A nanobody against a bacterial dienelactone hydrolase family protein

This site on a bacterial dienelactone hydrolase family protein asks a binder to satisfy several kinds of chemistry at once. Its helices and loops present lysines and an arginine alongside acidic side chains, with prolines and aromatic rings in between. A nanobody has to cover the nonpolar surface while compensating any charged groups that it takes out of water.

Target sequence: MEITTAWTTLDVDGQPMQAFTARPVAPGSFPGVVLLQEIFGVNDHIRDVAGRIAAEGKVVIAPDLYHRVEPGVSLGYEPADIARGKKLKATVTAEGFDADLAACLAWLDSDPGTRTGPRGCIGFCFGGHLAFRAAANPAIGATASFYGAGIPDWSPGGGPPTLTLAPRIRGRILCFFGGRDPSIPPEHVEAIRQALADAGVDYEVRVFPDAGHGFFCDRRSAYDPPAAAAAWQAVLGLFAELH

Starting nanobody: QVQLVETGGGLVQPGGSLRLSCTASGFPLSDYNLRWVRQAPGKGLEWLSGILGNYGLVTYADSVKGRFTISRDNAKNTLYLQMNSLQPDDTAVYFCAARPPSGAGSDDYDDPNVYWGQGTQVTVSS

Predicted complex (target, then binder):
């Protein structure tokens, strides 16, 4: 369906945060989805994904997670971009992210074109890790986490690993991994599966055996079209359950 | 020098038990993602179990769940694998490995160096 995009500014504890929005042009209300960036900022790829989700009848908001340190980061994929993105990722804390997420959810709640109900969340790479964290928020009913590194052994700013939040997840979560992703070893994938199963979460963990890190991003050599297409179909099914 | 050394292998009868040890020198095991893997004759590597990072989340492969127990002693810088109810198809060389933790320099685009032991032979035969 036809979509429109805009930047908006949210207030996060008295500080500005830019967020990219995408929504159907059509009248009425649509379910709300939060989209979480990779280490590269809300760049061309993330904005394209926002548009693709909105074209499926959703209101999408993608926060600039680097807003406290360097607003407006939009990186490419050269080695220098990767190095800069890693430094920016290191500045994000769990508390800061929770506040950024809360601001996005409040925006969706106040928007007359966003339907009342559980929200979706989707994220890639660093955003895949943060999507797992977001799934613990009671407002999130459907989560897609793509190649989130460090879920079993790290959390932003320190403290218990993000995986310890699994018992708080009340919605459905899909986790996607590449079988050739050097950033995410098989014991991490198994730890995620076991924690979700033990917590009684409605989950699926899917591993694409030949895919690497970033297999969904069609701007990079890691792009794996069959894996990306299969994962996208699963995401569409997941978000169709948002009412 | 960074080193992992496995001990405790040997010959055991079916239904028997063994405890493998993996002692690290040159780095603290407590921060690392730790794993046991094995290689049976003519087969590839099979991941068995892991203890993940300082928090110590524990995982098992379905093939060994309920029979094998992974643990570590941070004071002795040693990883263990208790193996019970051993059968002939558990015959393999067993390796421990240590992977650097995420977040502290391990990142979405890194391929971190994994430290490996040289292995210890376990033979299950009557």
């Amino acid at each position: 369906m036809e979509i429109t995009t805009a930047w908006t500014t949210l207030d996060v504890d008295g500080q500005p945060m830019q967020a990219f929005t995408a929504r159907p042009v059509a009248p009425g209300s649509f379910p709300g989805v939060v989209l979480l960036q990779e280490i590269f900022g809300v760049n061309d790829h993330i904005r394209d994904v926002a548009g693709r989700i909105a074209a499926e009848g959703k209101v999408v908001i993608a926060p600039d997670l680097y807003h406290r340190v360097e607003p407006g980061v939009s990186l490419g994929y050269e080695p220098a971009d990767i190095a800069r993105g890693k430094k920016l990722k290191a500045t994000v804390t769990a508390e800061g992210f929770d506040a950024d997420l809360a601001a996005c959810l409040a925006w969706l709640d106040s928007d007359p074109g966003t339907r009342t109900g559980p929200r979706g969340c989707i994220g890639f790479c660093f955003g895949g890790h943060l999507a797992f964290r977001a799934a613990a928020n009671p407002a999130i009913g459907a989560t897609a986490s793509f190649y989130g590194a460090g879920i079993p052994d790290w959390s932003p700013g320190g403290g218990p690993p993000t995986l310890t939040l699994a018992p708080r997840i009340r919605g459905r979560i899909l986790c996607f991994f590449g079988g050739r992703d050097p950033s995410i070893p098989p014991e991490h994938v198994e730890a995620i599966r076991q924690a979700l199963a033990d917590a009684g979460v409605d989950y699926e963990v899917r591993v694409f055996p030949d895919a690497g890190h970033g297999f969904f991003c069609d701007r990079r050599s890691a792009y794996d079209p069959p894996a990306a297409a299969a994962a996208w179909q699963a995401v569409l099914g997941l978000f169709a359950e948002l009412h | 020098q960074v080193q992992l050394v496995e001990t405790g292998g040997g010959l055991v009868q079916p239904g028997g038990s063994l405890r493998l040890s993996c002692t690290a020198s040159g780095f603290p095991l407590s921060d690392y993602n730790l794993r046991w893997v094995r290689q049976a004759p003519g087969k590839g590597l099979e991941w068995l179990s892991g203890i993940l990072g300082n928090y110590g989340l524990v995982t098992y492969a379905d093939s060994v769940k309920g029979r094998f127990t992974i643990s570590r002693d941070n004071a002795k810088n040693t990883l263990y694998l208790q193996m019970n109810s051993l059968q002939p198809d558990d015959t393999a060389v067993y390796f421990c490995a240590a992977r650097p933790p995420s977040g502290a320099g391990s990142d979405d685009y890194d391929d971190p160096n994994v430290y490996w032991g040289q292995g210890t032979q376990v033979t299950v035969s009557s």

The structures and binding changes described here all come from computation, and none is an experimental observation. Residues are numbered sequentially along each chain, without an antibody numbering scheme. Each trial modifies the baseline, meaning the best design so far, and substitutions carry forward only when they improve on it.

Trial 1. D110S replaces a CDR3 aspartate that forms a salt bridge with target K86. Predicted affinity falls. The serine still hydrogen bonds to K86, but the charge pairing is gone, and neighbouring binder Y109 loses a backbone hydrogen bond to target S183. A neutral hydroxyl is probably a poorer partner for this lysine than a carboxylate.

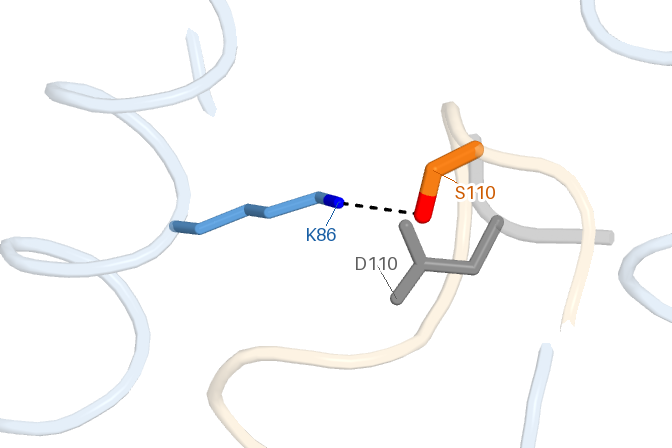
D110S beside target K86, with the old side chain in gray, the new one in orange and the target in blue. The close-ups each come from a single predicted structure, whose polar contacts are dashed; the discussion ignores those that don't recur across predictions.

Trial 2. L52I changes a CDR2 leucine lying against target P152, E187 and H188, while S102Y replaces a CDR3 serine that hydrogen bonds to target D153 and touches W154. The pair brings a predicted gain and becomes the baseline. I52 keeps the leucine's partners and adds D153. Y102 gives up the side-chain bond to D153 but retains the backbone one, reaches target A149 and G150, and hydrogen bonds to target K89. Broader coverage may explain the gain, though neither substitution can be credited alone.

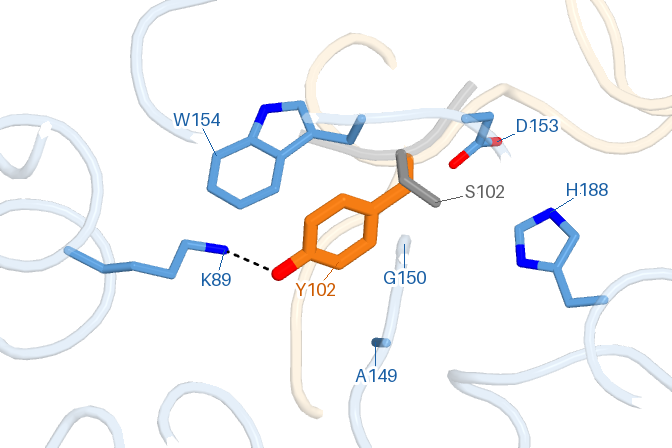
S102Y among target K89, A149, G150, D153 and W154.

Trial 3. G103D puts a carboxylate on a CDR3 glycine that only grazes target W154. The result is a predicted loss. D103 comes near target K89 without forming a salt bridge, and binder D107 loses its own bridge to that lysine. Other loop contacts come and go, suggesting that the added side chain rearranges CDR3 without finding a good partner.

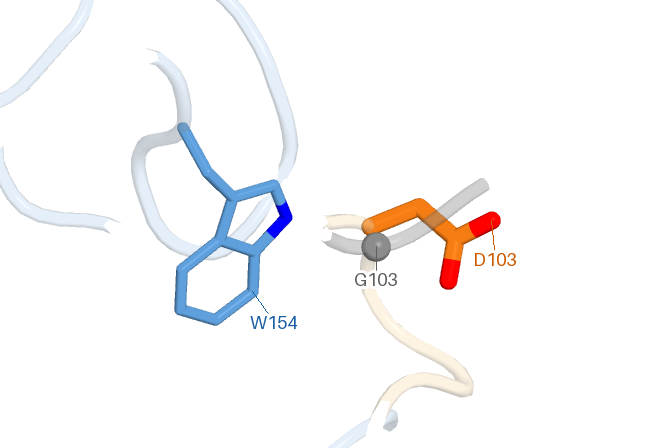
G103D next to target W154.

Trial 4. Y55R and L57I alter CDR2, where the tyrosine rests on target P161 and T164 and the leucine brushes P152 and L163. Alongside them, Y102S removes the ring that reaches target K89, A149 and G150. Predicted affinity is essentially unchanged, so the baseline stays. R55 keeps only P161, I57 remains peripheral, and S102 recovers its side-chain bond to target D153. Either the tyrosine at 102 matters little here, or the three changes offset one another.

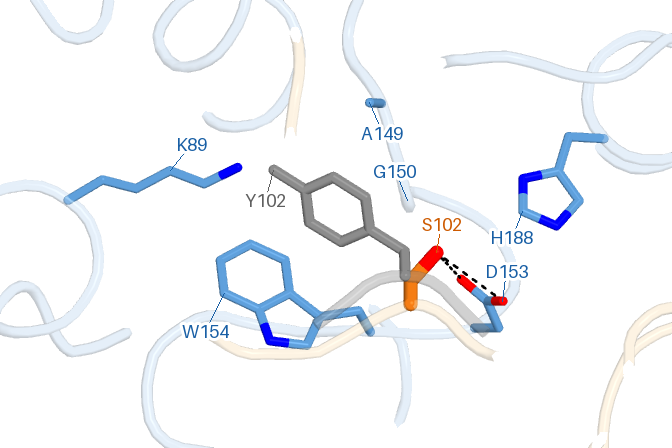
Y102S with target K89, A149, G150, D153 and W154.

Trial 5. D108Y replaces a CDR3 aspartate that pairs with target K89 and touches C125. Predicted affinity holds about level, and the aspartate is retained. The tyrosine lies against target K89, C125, F126, A149 and H213, hydrogen bonding to the backbones of C125, F126 and A149. These additions seem only to repay the lost salt bridge and the contacts given up by binder Y109 and D111.

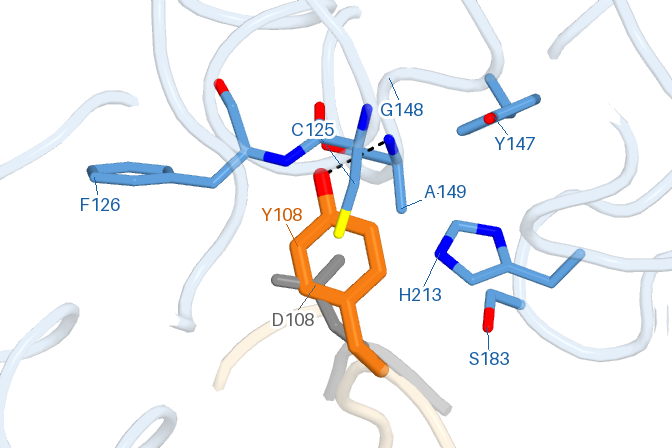
D108Y among target C125, F126, A149 and H213.

Trial 6. N33R lengthens a CDR1 residue that hydrogen bonds to target D153 and H188. Predicted affinity falls sharply. The arginine does form a salt bridge with D153, but the hydrogen bond to H188 disappears, as do those from binder Y102 to D153 and from binder R99 to target S183. It is probably too bulky for this spot, however attractive its charge looks.

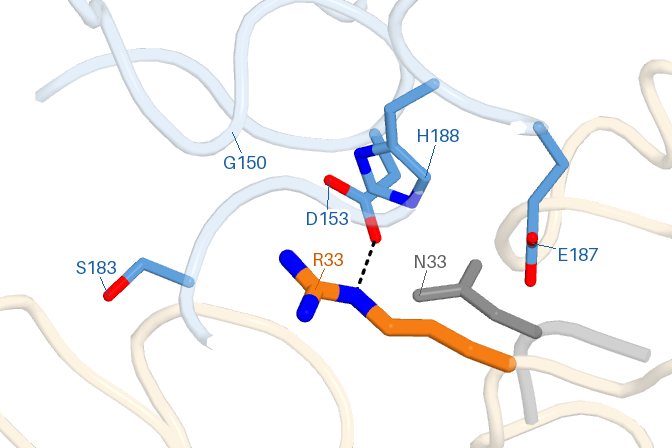
N33R near target D153, E187 and H188.

Trial 7. D108E adds one methylene to the aspartate that contacts target K89 and C125. Predicted affinity rises, and E108 joins the baseline. The glutamate preserves both contacts while extending to target A149 and H213, although a few contacts nearby lapse. The comparison with trial 5 suggests why this works: glutamate reaches part of the surface that tyrosine covers while keeping the salt bridge.

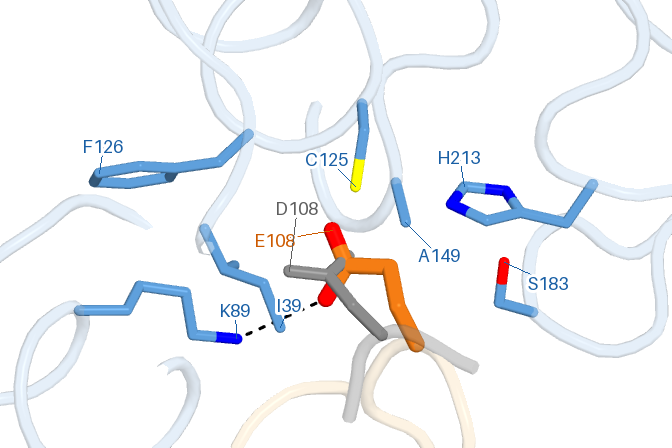
D108E with target K89, C125, A149 and H213.

Trial 8. I52R puts a charge against target P152, E187 and H188, Y102M removes the ring lying on target A149, G150 and W154, and E108Q neutralizes a partner of target K89. A large predicted loss follows. The nanobody can no longer be placed reliably on the target, so there are no new contacts to interpret and no way to apportion the damage.

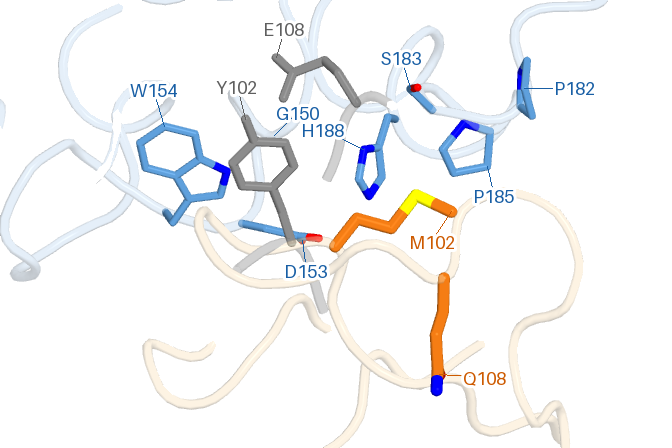
Y102M and E108Q, drawn with target residues including D153, W154, S183 and H188.

Trial 9. I52Y sets an aromatic ring where isoleucine meets target P152, E187 and H188. Predicted affinity drops steeply. The tyrosine picks up target D153 and A191 but leaves E187, while binder W47 and T59 lose contact with target P186 and E190, respectively. The larger side chain may be levering this face of the nanobody away from the helix.

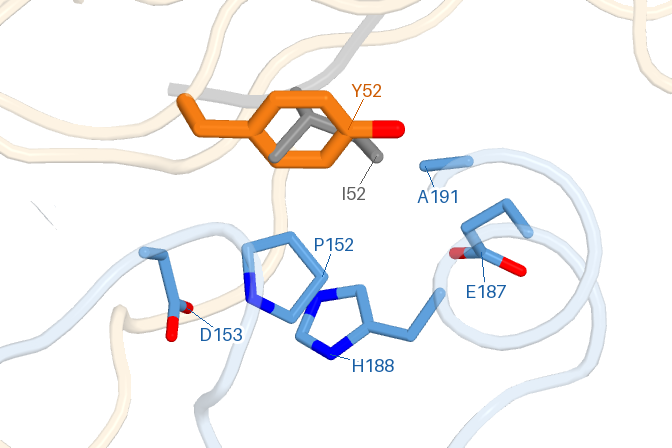
I52Y against target P152, D153, E187, H188 and A191.

Trial 10. Y102D, Y109P and D110N change CDR3 together. Y102 lies on target A149, G150 and W154, and D110 pairs with target K86. Y109 nestles among target I39, F40, I82, H213 and R220, hydrogen bonding to the arginine. The predicted loss is severe, and no trustworthy arrangement of the complex emerges. Removing two rings and a salt bridge while proline constrains the backbone could plausibly undo the loop's fit, but the effects cannot be separated.

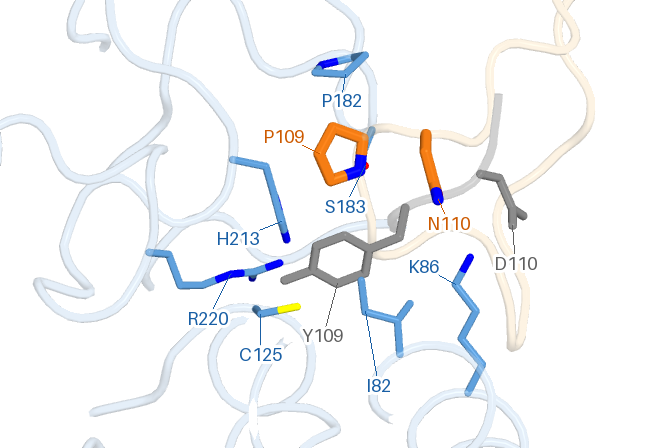
Y109P and D110N, drawn with target I82, K86, H213 and R220.

Trial 11. P28T changes a CDR1 proline with no persistent target contact. It comes with Y102S, which takes a ring off target A149 and G150, and Y109D, which takes another from the pocket around target I39, F40 and R220. Predicted affinity falls. S102 hydrogen bonds to target D153, but D109 merely skims I82 and K86, and binder E108 and D110 both lose their salt bridges. Since serine at 102 is tolerated in trial 4, the vacated pocket is the likeliest cause.

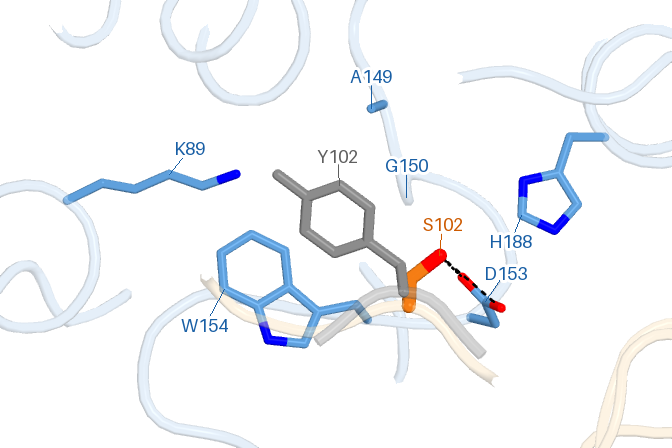
Y102S near target K89, A149, G150, D153 and W154.

Trial 12. E108Q removes a charge paired with target K89, and Y109R replaces the tyrosine held between target I39, F40, I82, H213 and R220. Together they give a large predicted loss. Q108 touches only target K86, and R109 finds no lasting partner. An arginine is probably unwelcome in a partly nonpolar pocket that already contains one, though the lost salt bridge may matter too.

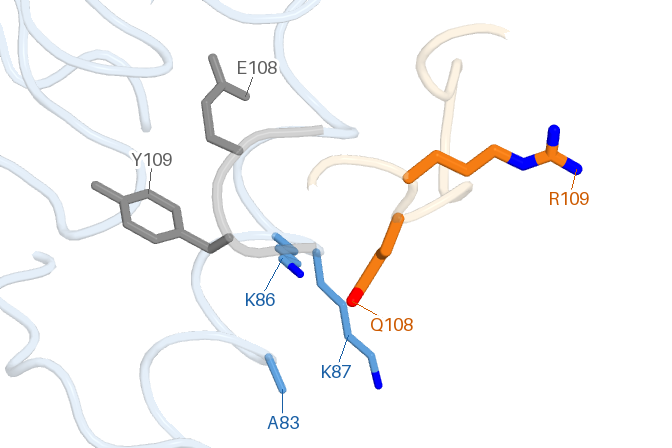
E108Q and Y109R near target A83, K86 and K87, with the old binder laid onto the new pose.

Trial 13. P101R and S106T alter two CDR3 residues in glancing contact with target D153 and S183, respectively. Predicted affinity falls a long way. R101 gains a hydrogen bond to the D153 backbone, and T106 has no consistent contact. These modest differences do not explain the outcome, which might instead reflect the loop's conformational preferences.

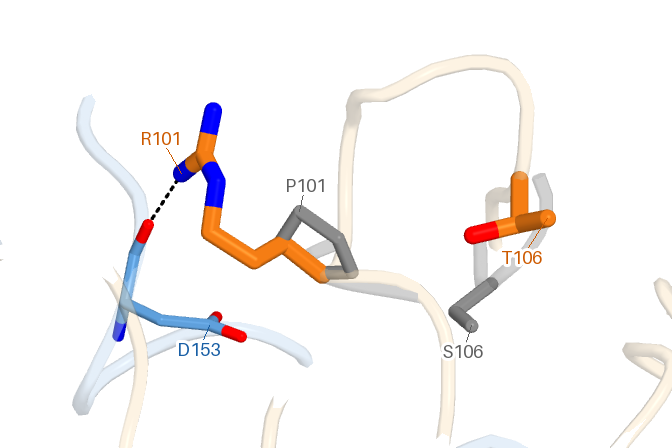
P101R and S106T with target D153.

Trial 14. R35Y replaces the CDR1 arginine that forms a salt bridge with target E187, and Y109N shrinks the residue filling the pocket at target I39 and F40. The outcome is a heavy predicted loss. Y35 still touches E187 but cannot pair with its charge, and N109 makes only faint contacts, none with I39 or F40. Weakening two separate anchors probably outweighs a new salt bridge between binder D62 and target R193.

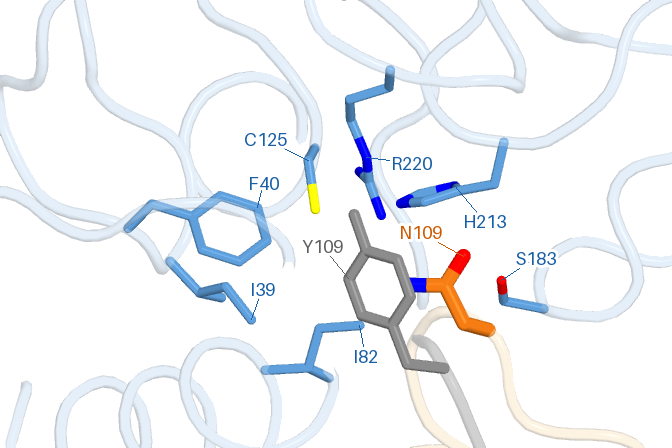
Y109N among target I39, F40, I82, H213 and R220.

Trial 15. N33D makes an acid of the asparagine bonded to target D153 and H188, while S106G and P112V change CDR3 residues at the fringes of target S183 and P182. Predicted affinity rises, and all three enter the baseline. V112 now sits against P182, and G106 stays marginal. D33 keeps the H188 bond but lies close to the like charges of target D153 and E187. Better packing or a more relaxed loop may be responsible, so the gain does not show that the aspartate itself helps.

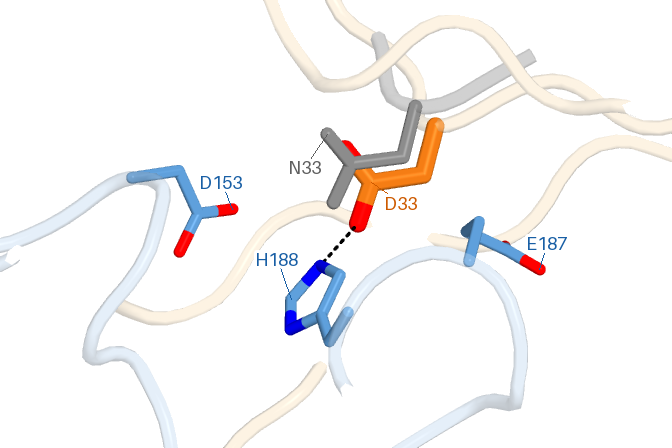
N33D beside target D153, E187 and H188.

Trial 16. I52K introduces a lysine where isoleucine contacts target P152, D153, E187 and H188. Predicted affinity plunges, and the modelled complex is too uncertain to read. Taken with the tyrosine and arginine variants, this suggests that position 52 needs a compact aliphatic side chain despite its acidic neighbours.

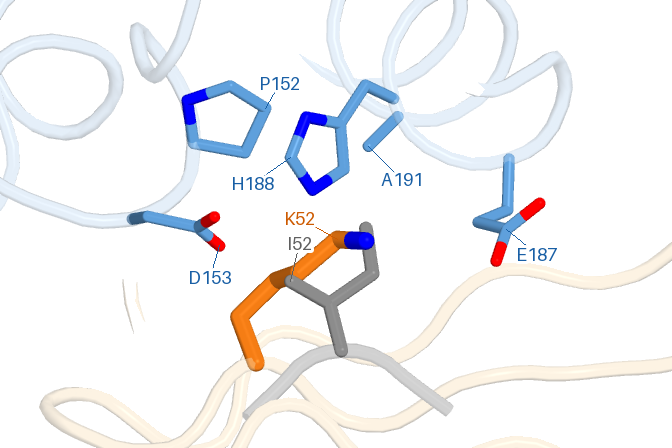
I52K, drawn with target P152, D153, E187 and H188.

The best design overall is the one from trial 15. It carries N33D, L52I, S102Y, S106G, D108E and P112V, and its predicted affinity is far above that of the starting nanobody.

Final sequence: QVQLVETGGGLVQPGGSLRLSCTASGFPLSDYDLRWVRQAPGKGLEWLSGIIGNYGLVTYADSVKGRFTISRDNAKNTLYLQMNSLQPDDTAVYFCAARPPYGAGGDEYDDVNVYWGQGTQVTVSS

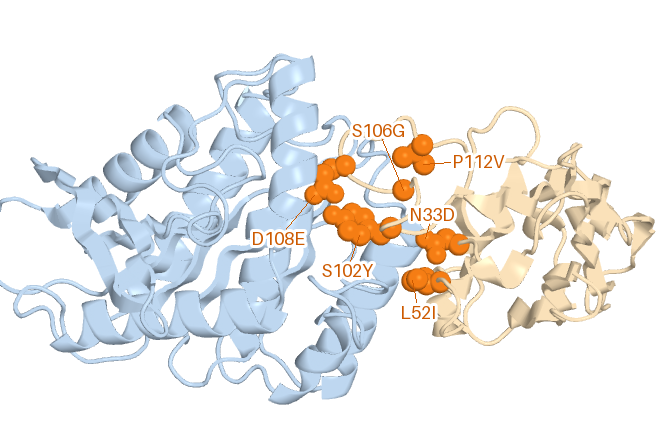
The whole final complex, with the target in pale blue, the binder in pale orange and the side chains that differ from the start as orange spheres.

The predictions favor a binder whose CDR3 combines acids with aromatic packing. Binder D107 and E108 pair with target K89, and binder D110 with target K86, with glutamate at 108 offering the best mix of reach and charge among those tried. Binder Y109 fills the pocket formed by target I39, F40, I82, H213 and R220, and every design lacking it fares worse, though always with other substitutions present. At binder position 102, tyrosine covers more surface, but serine appears workable.

Outside CDR3, the modelled interface favors isoleucine or leucine at binder position 52 and a small hydrogen-bonding partner for target H188 at position 33, with binder R35 and W47 retained against target E187. The changes to avoid are bulky or basic residues at 33 and 52, loss of the charge at 110, an aspartate at 103, and arginine at 101 combined with threonine at 106. On this surface, a nearby opposite charge is not enough to earn a predicted gain, because the side chain apparently also has to fit without disturbing its neighbours.